# Shaping a nanobody against an Smr domain

A phenylalanine on a surface loop, close to a pair of aspartates, is the landmark of this site on an Smr domain-containing protein from the Terrabacteria group. The binder is a nanobody, numbered sequentially along its chain rather than by an antibody scheme. Structures and binding changes here all come from computation, not experiment.

Target sequence: MYRVDLHLKGETTESALYHLKQAIALSRKQHEKVLCAIVGYGSRGGTHKIQTAVLQELAVLKEKKQVKDYIIGSDMDLFSPRYQQLKGKEWIPEEVKRAKNPGEVIIIL

Starting nanobody: QVQLVETGGGLVQPGGSLRLSCTASGFTFIFSKMTWYRQAPGKQRELVAVIYSTGDSANYTDSVRGRFTISRDNTKNMVYLQMNSLKPEDTAVYYCNVNDSDSWGQGTQVTVSS

The nanobody's CDR2 meets that landmark, the target's Phe79, along with Asp75 and Asp77. CDR1 lies against a second patch, around the target's Gln51. Each variant is built on the best design so far, the incumbent, and compared with it.

1. In CDR1, Thr28 hydrogen-bonds to the target's Gln51 and Gly42 backbone, while Phe31 rests against a largely hydrophobic patch including Val39, Leu55 and Ile72. How does T28D+F31L affect complex formation? It is predicted to be favoured, and this variant becomes the incumbent. Asp28 keeps those bonds, and Leu31 gives up Leu55 but gains a backbone bond to the target's Ser74. Both now touch the target's Tyr41, suggesting a closer fit, though neither earns separate credit.

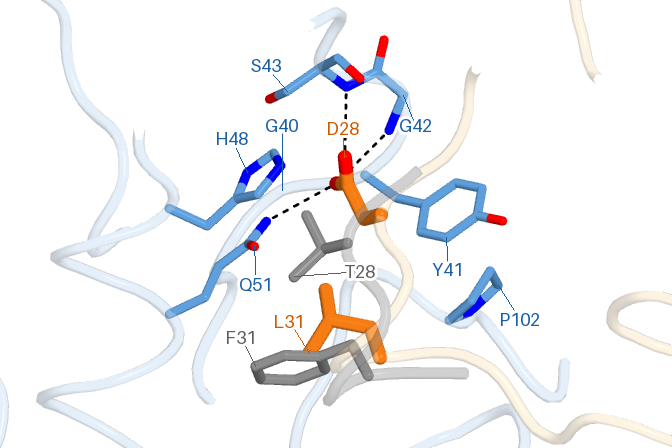
T28D+F31L near the target's Tyr41 and Gln51, with old side chains gray, new ones orange and target residues blue. Only one of the repeated predictions is pictured each time, with dashes for its possible hydrogen bonds; only those that persist from model to model count as bonds in the text.

2. Tyr52 in CDR2 lies against the target's Asp75, Asp77 and Ser80, hydrogen-bonding to Asp77 and the Ser80 backbone. Does Y52T reduce affinity? Yes, predicted affinity falls sharply, and no reliable binding mode emerges. Threonine's hydroxyl probably cannot reach the same partners.

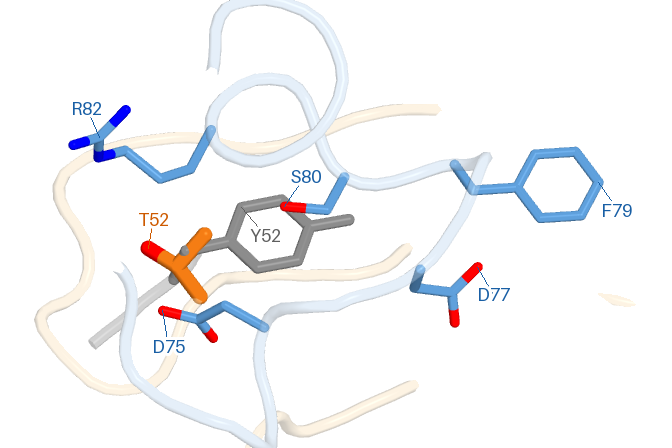
Y52T beside the target's Asp75, Asp77 and Ser80.

3. Asp28 touches the target's Tyr41 and bonds to Gly42 and Gln51. Does D28S make a better or worse binder? Neither: predicted binding stays comparable, and Asp28 is retained. Serine keeps the Tyr41 contact and Gln51 bond, suggesting that the charge and the Gly42 bond are dispensable.

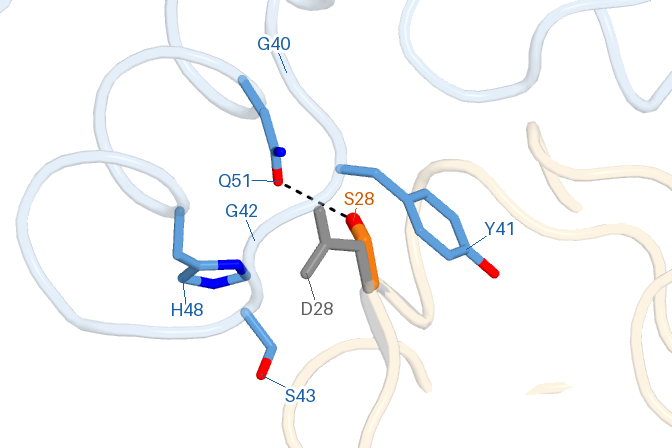
D28S near the target's Tyr41, Gly42 and Gln51.

4. In CDR2, Val50 and Asn59 both contact the target's Phe79, and Asn59 also bonds to its backbone and touches Pro81. Does V50F+N59R improve affinity? No, predicted affinity drops steeply, leaving the docking uncertain. Either larger side chain could crowd Phe79.

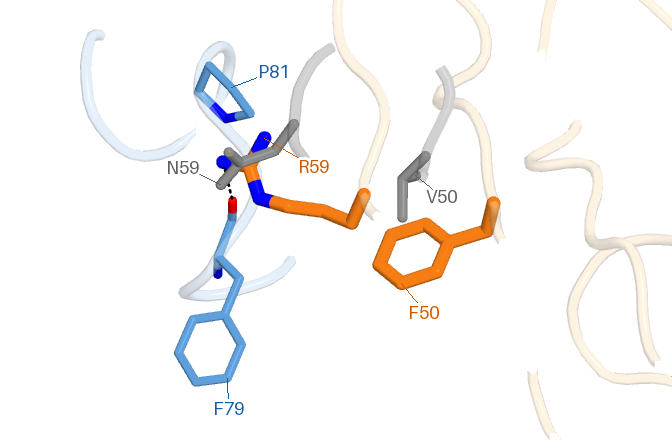
V50F+N59R beside the target's Phe79 and Pro81.

5. Ser32 in CDR1 hydrogen-bonds to the target's Tyr41. Is S32L worth synthesizing for tighter binding? No, it is expected to bind far worse, and no dependable complex is found. Leucine removes the hydroxyl and adds bulk where space may be tight.

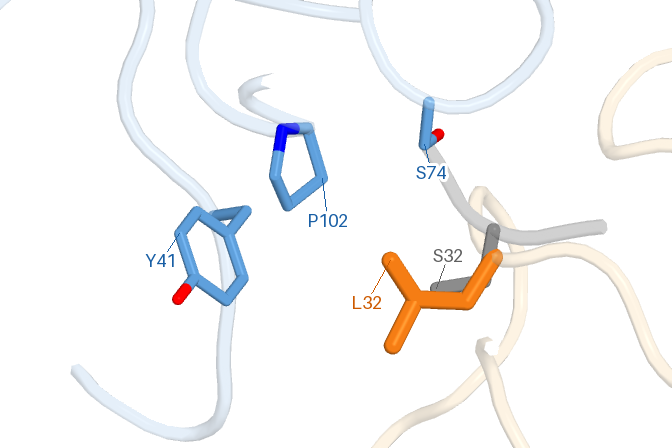
S32L near the target's Tyr41 and Ser74.

6. Asp28 bonds to the target's Gly42 and Gln51, while Ser53 in CDR2 bonds to the target's Asp75 through both backbone and side chain. What is the verdict on D28N+S53K? Strongly unfavourable in the prediction, with no trustworthy placement. Since position 28 tolerates serine, the long lysine is the likelier culprit despite its complementary charge, but it is not tested alone.

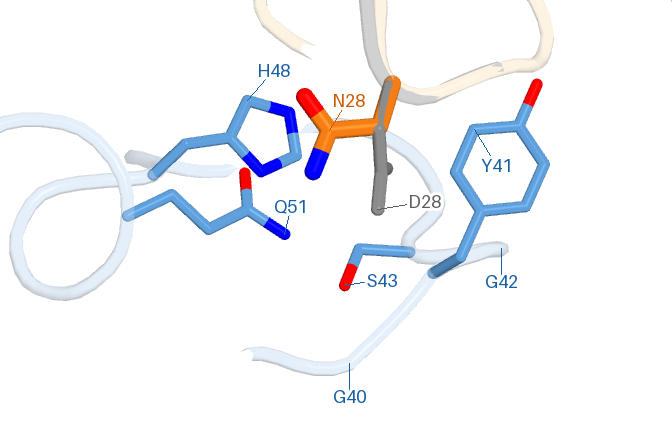
D28N near the target's Gly42 and Gln51, with the variant overlaid on the earlier pose.

7. Tyr52 offers a ring and a hydroxyl to the target's Asp75 to Ser80 stretch. What does Y52M do to complex formation? It is predicted to be disfavoured. Methionine still touches the target's Asp75 and Ser80, but the hydrogen bonds to Asp77 and Ser80 disappear, which probably explains the loss.

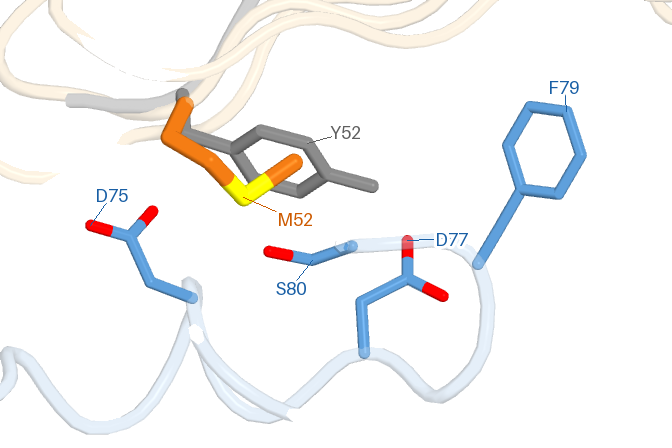
Y52M among the target's Asp75, Asp77 and Ser80.

8. Tyr52 hydrogen-bonds to the target's Asp77 and Ser80. Does Y52F, which removes only its hydroxyl, reduce affinity? Yes, predicted affinity declines. The ring keeps its neighbours and adds the target's Phe79, yet those bonds are gone. Aromatic packing alone appears insufficient.

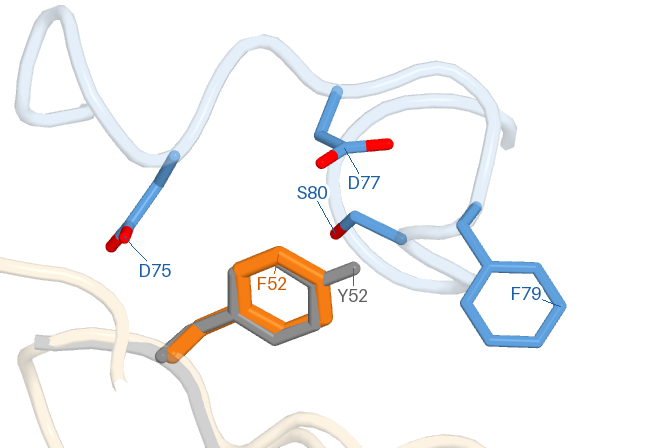
Y52F beside the target's Asp77, Phe79 and Ser80.

9. Asn99 in CDR3 hydrogen-bonds to the target's Tyr41 in the incumbent. Is the N99F variant a better or worse binder? It is predicted to be much worse, with no convincing bound arrangement. As at position 32, a bulky nonpolar group seems a poor replacement for a small polar partner of Tyr41.

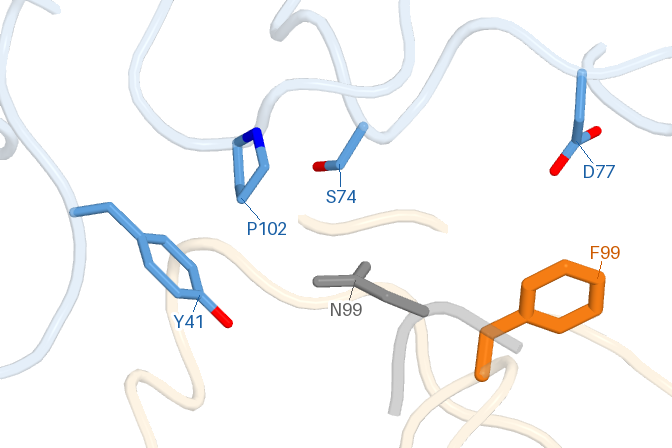
N99F near the target's Tyr41 and Ser74.

10. Asn59 touches the target's Phe79 and Pro81 and bonds to the Phe79 backbone. Does N59S improve affinity? No, computed affinity drops. Serine preserves the Phe79 interactions but loses Pro81, so asparagine's extra reach may matter.

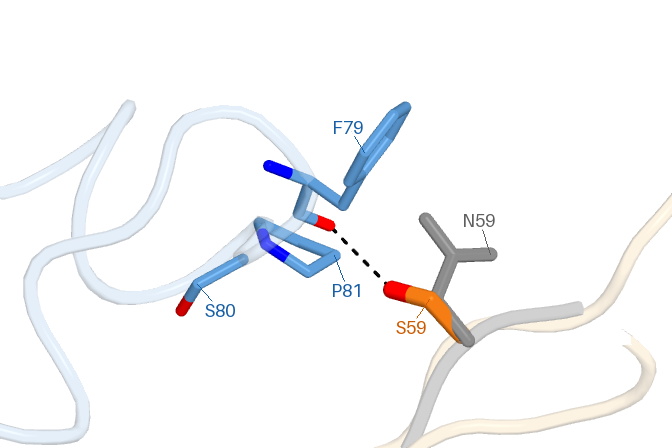
N59S beside the target's Phe79 and Pro81.

11. Ser53 engages the target's Asp75 with its backbone and its hydroxyl. Is S53A worth making? Likely yes: predicted binding improves, and it becomes the incumbent. The backbone bond survives, and the nanobody's Thr54 gains contact with the target's Ile71. The hydroxyl appears unnecessary, and alanine may let the loop settle against the target's strand.

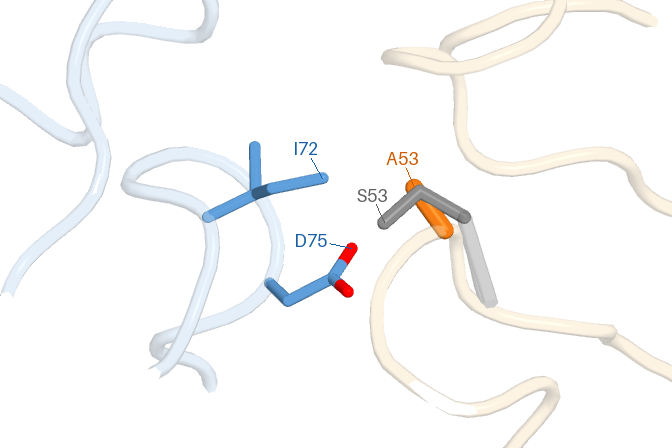
S53A near the target's Ile72 and Asp75.

12. Asp28 bonds to the target's Gly42 and Gln51, and Tyr52 to its Asp77 and Ser80. What verdict does D28G+Y52T earn? A very unfavourable one, with predicted binding far down and the pose unresolved. Y52T did similar damage alone, so this says little about glycine.

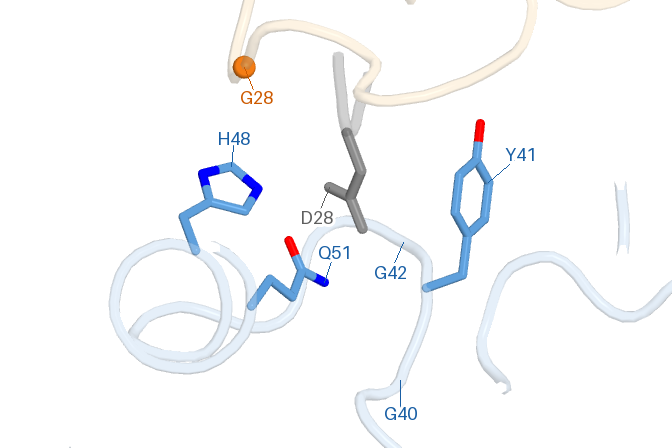
D28G near the target's Tyr41 and Gln51, with the variant superimposed on the earlier pose.

13. Gly55 in CDR2 only grazes the target's Arg82. How does G55D affect complex formation? It is predicted to be strongly favoured, giving a new incumbent. Aspartate lies against Arg82 and forms a salt bridge, the likely source of the gain. The nanobody's Tyr52 and Ser57 also pick up contact with the target's Pro81.

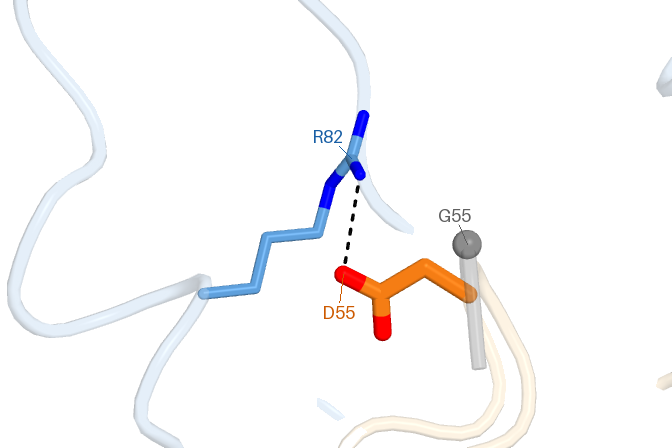
G55D beside the target's Arg82.

14. Asp28 sits against the target's Tyr41 and Gly42, while Tyr52 now spans its Asp75 to Pro81 stretch. Does D28I+Y52E reduce affinity? Yes, heavily, according to the prediction. The nanobody docks differently, with Ile28 against the target's Leu8 and His19, and Glu52 finding no stable partner. Repulsion between glutamate and the target's aspartates is plausible, though isoleucine may contribute.

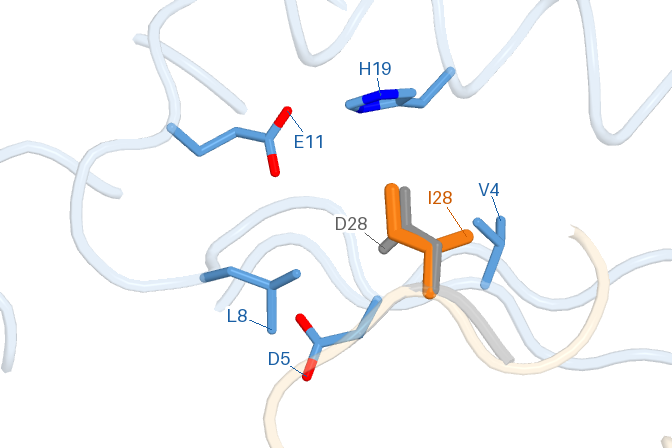
D28I with the target's Leu8 and His19, the earlier binder overlaid on the variant's pose.

15. Leu31 contacts the target's Val39, Tyr41, Gln51 and Ile72, and Thr54 hydrogen-bonds to the target's Asp75 and Ile72 backbone. Does L31F+T54V give a better or worse binder? A far worse one, as modelled. Phenylalanine touches more surface but loses the backbone bond to the target's Ser74, while valine packs similarly to threonine but lacks its side-chain bonds. Either loss could be responsible.

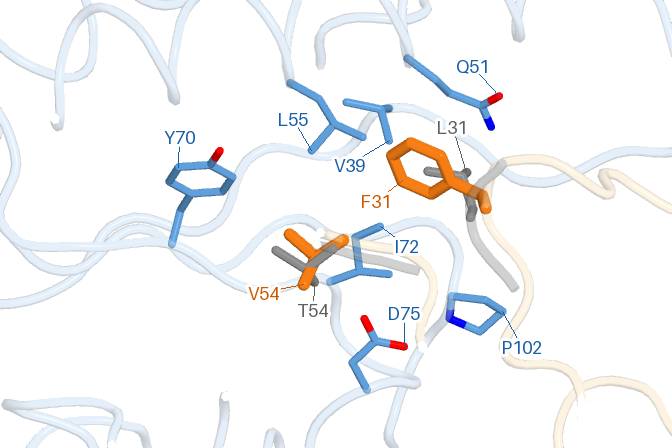
L31F+T54V near the target's Val39, Leu55, Ile72 and Asp75.

16. Leu31 reaches the target's Val39, and Ser57 in CDR2 rests against the target's Pro81. Does L31I+S57P improve affinity? No, predicted affinity falls a long way. Both contacts vanish, as does the bond from the nanobody's Ser32 to the target's Tyr41. Isoleucine's branching may fit poorly, and proline may distort CDR2.

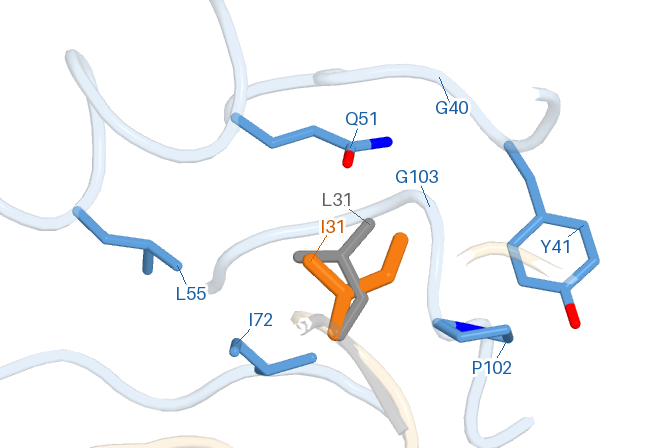
L31I near the target's Tyr41, Gln51 and Ile72.

17. Lys33 in CDR1 forms a salt bridge with the target's Asp77, and Thr54 bonds to the target's Ile72 and Asp75. Is K33P+T54G worth synthesizing? No, it is expected to bind much worse, and its position on the target is uncertain. The charge and the hydroxyl both go, and either substitution could also unsettle the backbone.

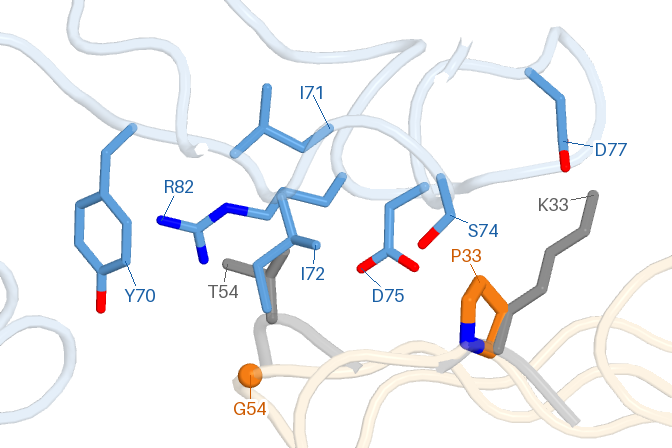
K33P+T54G near the target's Ile72, Asp75 and Asp77, with the variant placed on the earlier pose.

18. Ile30 in CDR1 leans on the target's His48, Gln51 and Thr52, all in a helix. What is the verdict on I30H? Neutral: predicted binding is flat, and Ile30 stays. Histidine hydrogen-bonds to His48 and Gln51, but Leu31 loses contact with the target's Val39 and Ile72. The gains and losses may cancel.

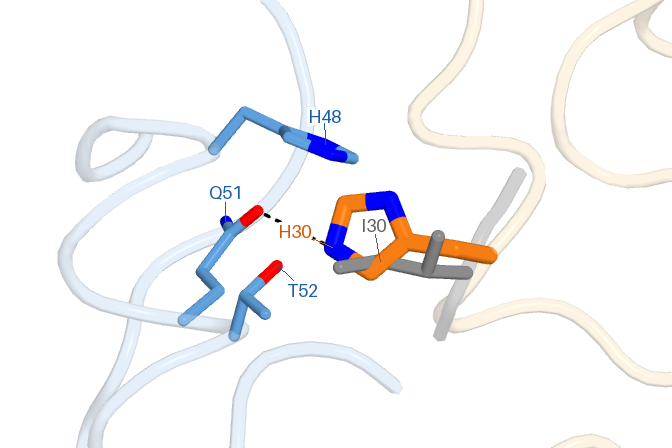
I30H against the target's His48, Gln51 and Thr52.

19. Leu31 touches the target's Val39 and Ile72, and Ser57 its Pro81. What does L31I+S57W do to complex formation? It is predicted to be disfavoured. Tryptophan extends to the target's Arg82 and Gln85, but Tyr52 loses contact with the target's Phe79 and Pro81. The Val39 contact and the Ser32 bond disappear again, casting suspicion on isoleucine without isolating it.

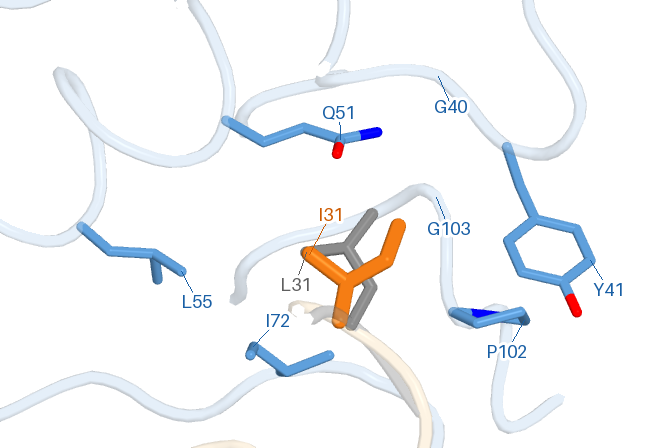
L31I beside the target's Tyr41, Leu55 and Ile72.

The best design is variant 13, carrying T28D+F31L+S53A+G55D. It is predicted to bind far better than the starting nanobody, with a confidently modelled interface.

Final nanobody: QVQLVETGGGLVQPGGSLRLSCTASGFDFILSKMTWYRQAPGKQRELVAVIYATDDSANYTDSVRGRFTISRDNTKNMVYLQMNSLKPEDTAVYYCNVNDSDSWGQGTQVTVSS

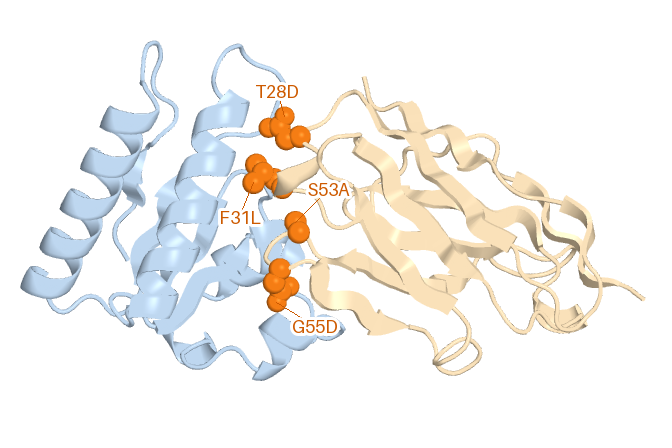
The final complex, with the target pale blue, the nanobody pale orange and the side chains that differ from the start as orange spheres.

What does this target want from a binder? In CDR2, the predictions favour tyrosine at 52, with both ring and hydroxyl, facing the target's Asp77 and Ser80, and aspartate at 55 opposite its Arg82. Alanine suits 53, and asparagine outperforms serine at 59. Thr54 and Lys33 supply polar partners for the target's aspartates and look worth keeping, though neither is changed alone.

Around the target's Tyr41, the predictions favour small polar side chains at nanobody positions 32 and 99. Leucine is the best-supported choice at 31, on evidence from paired substitutions only. Position 28 accepts aspartate or serine, and 30 accepts isoleucine or histidine. They argue against replacing Tyr52, putting large hydrophobic groups at 32 or 99, or enlarging 50 and 59 together beside the target's Phe79.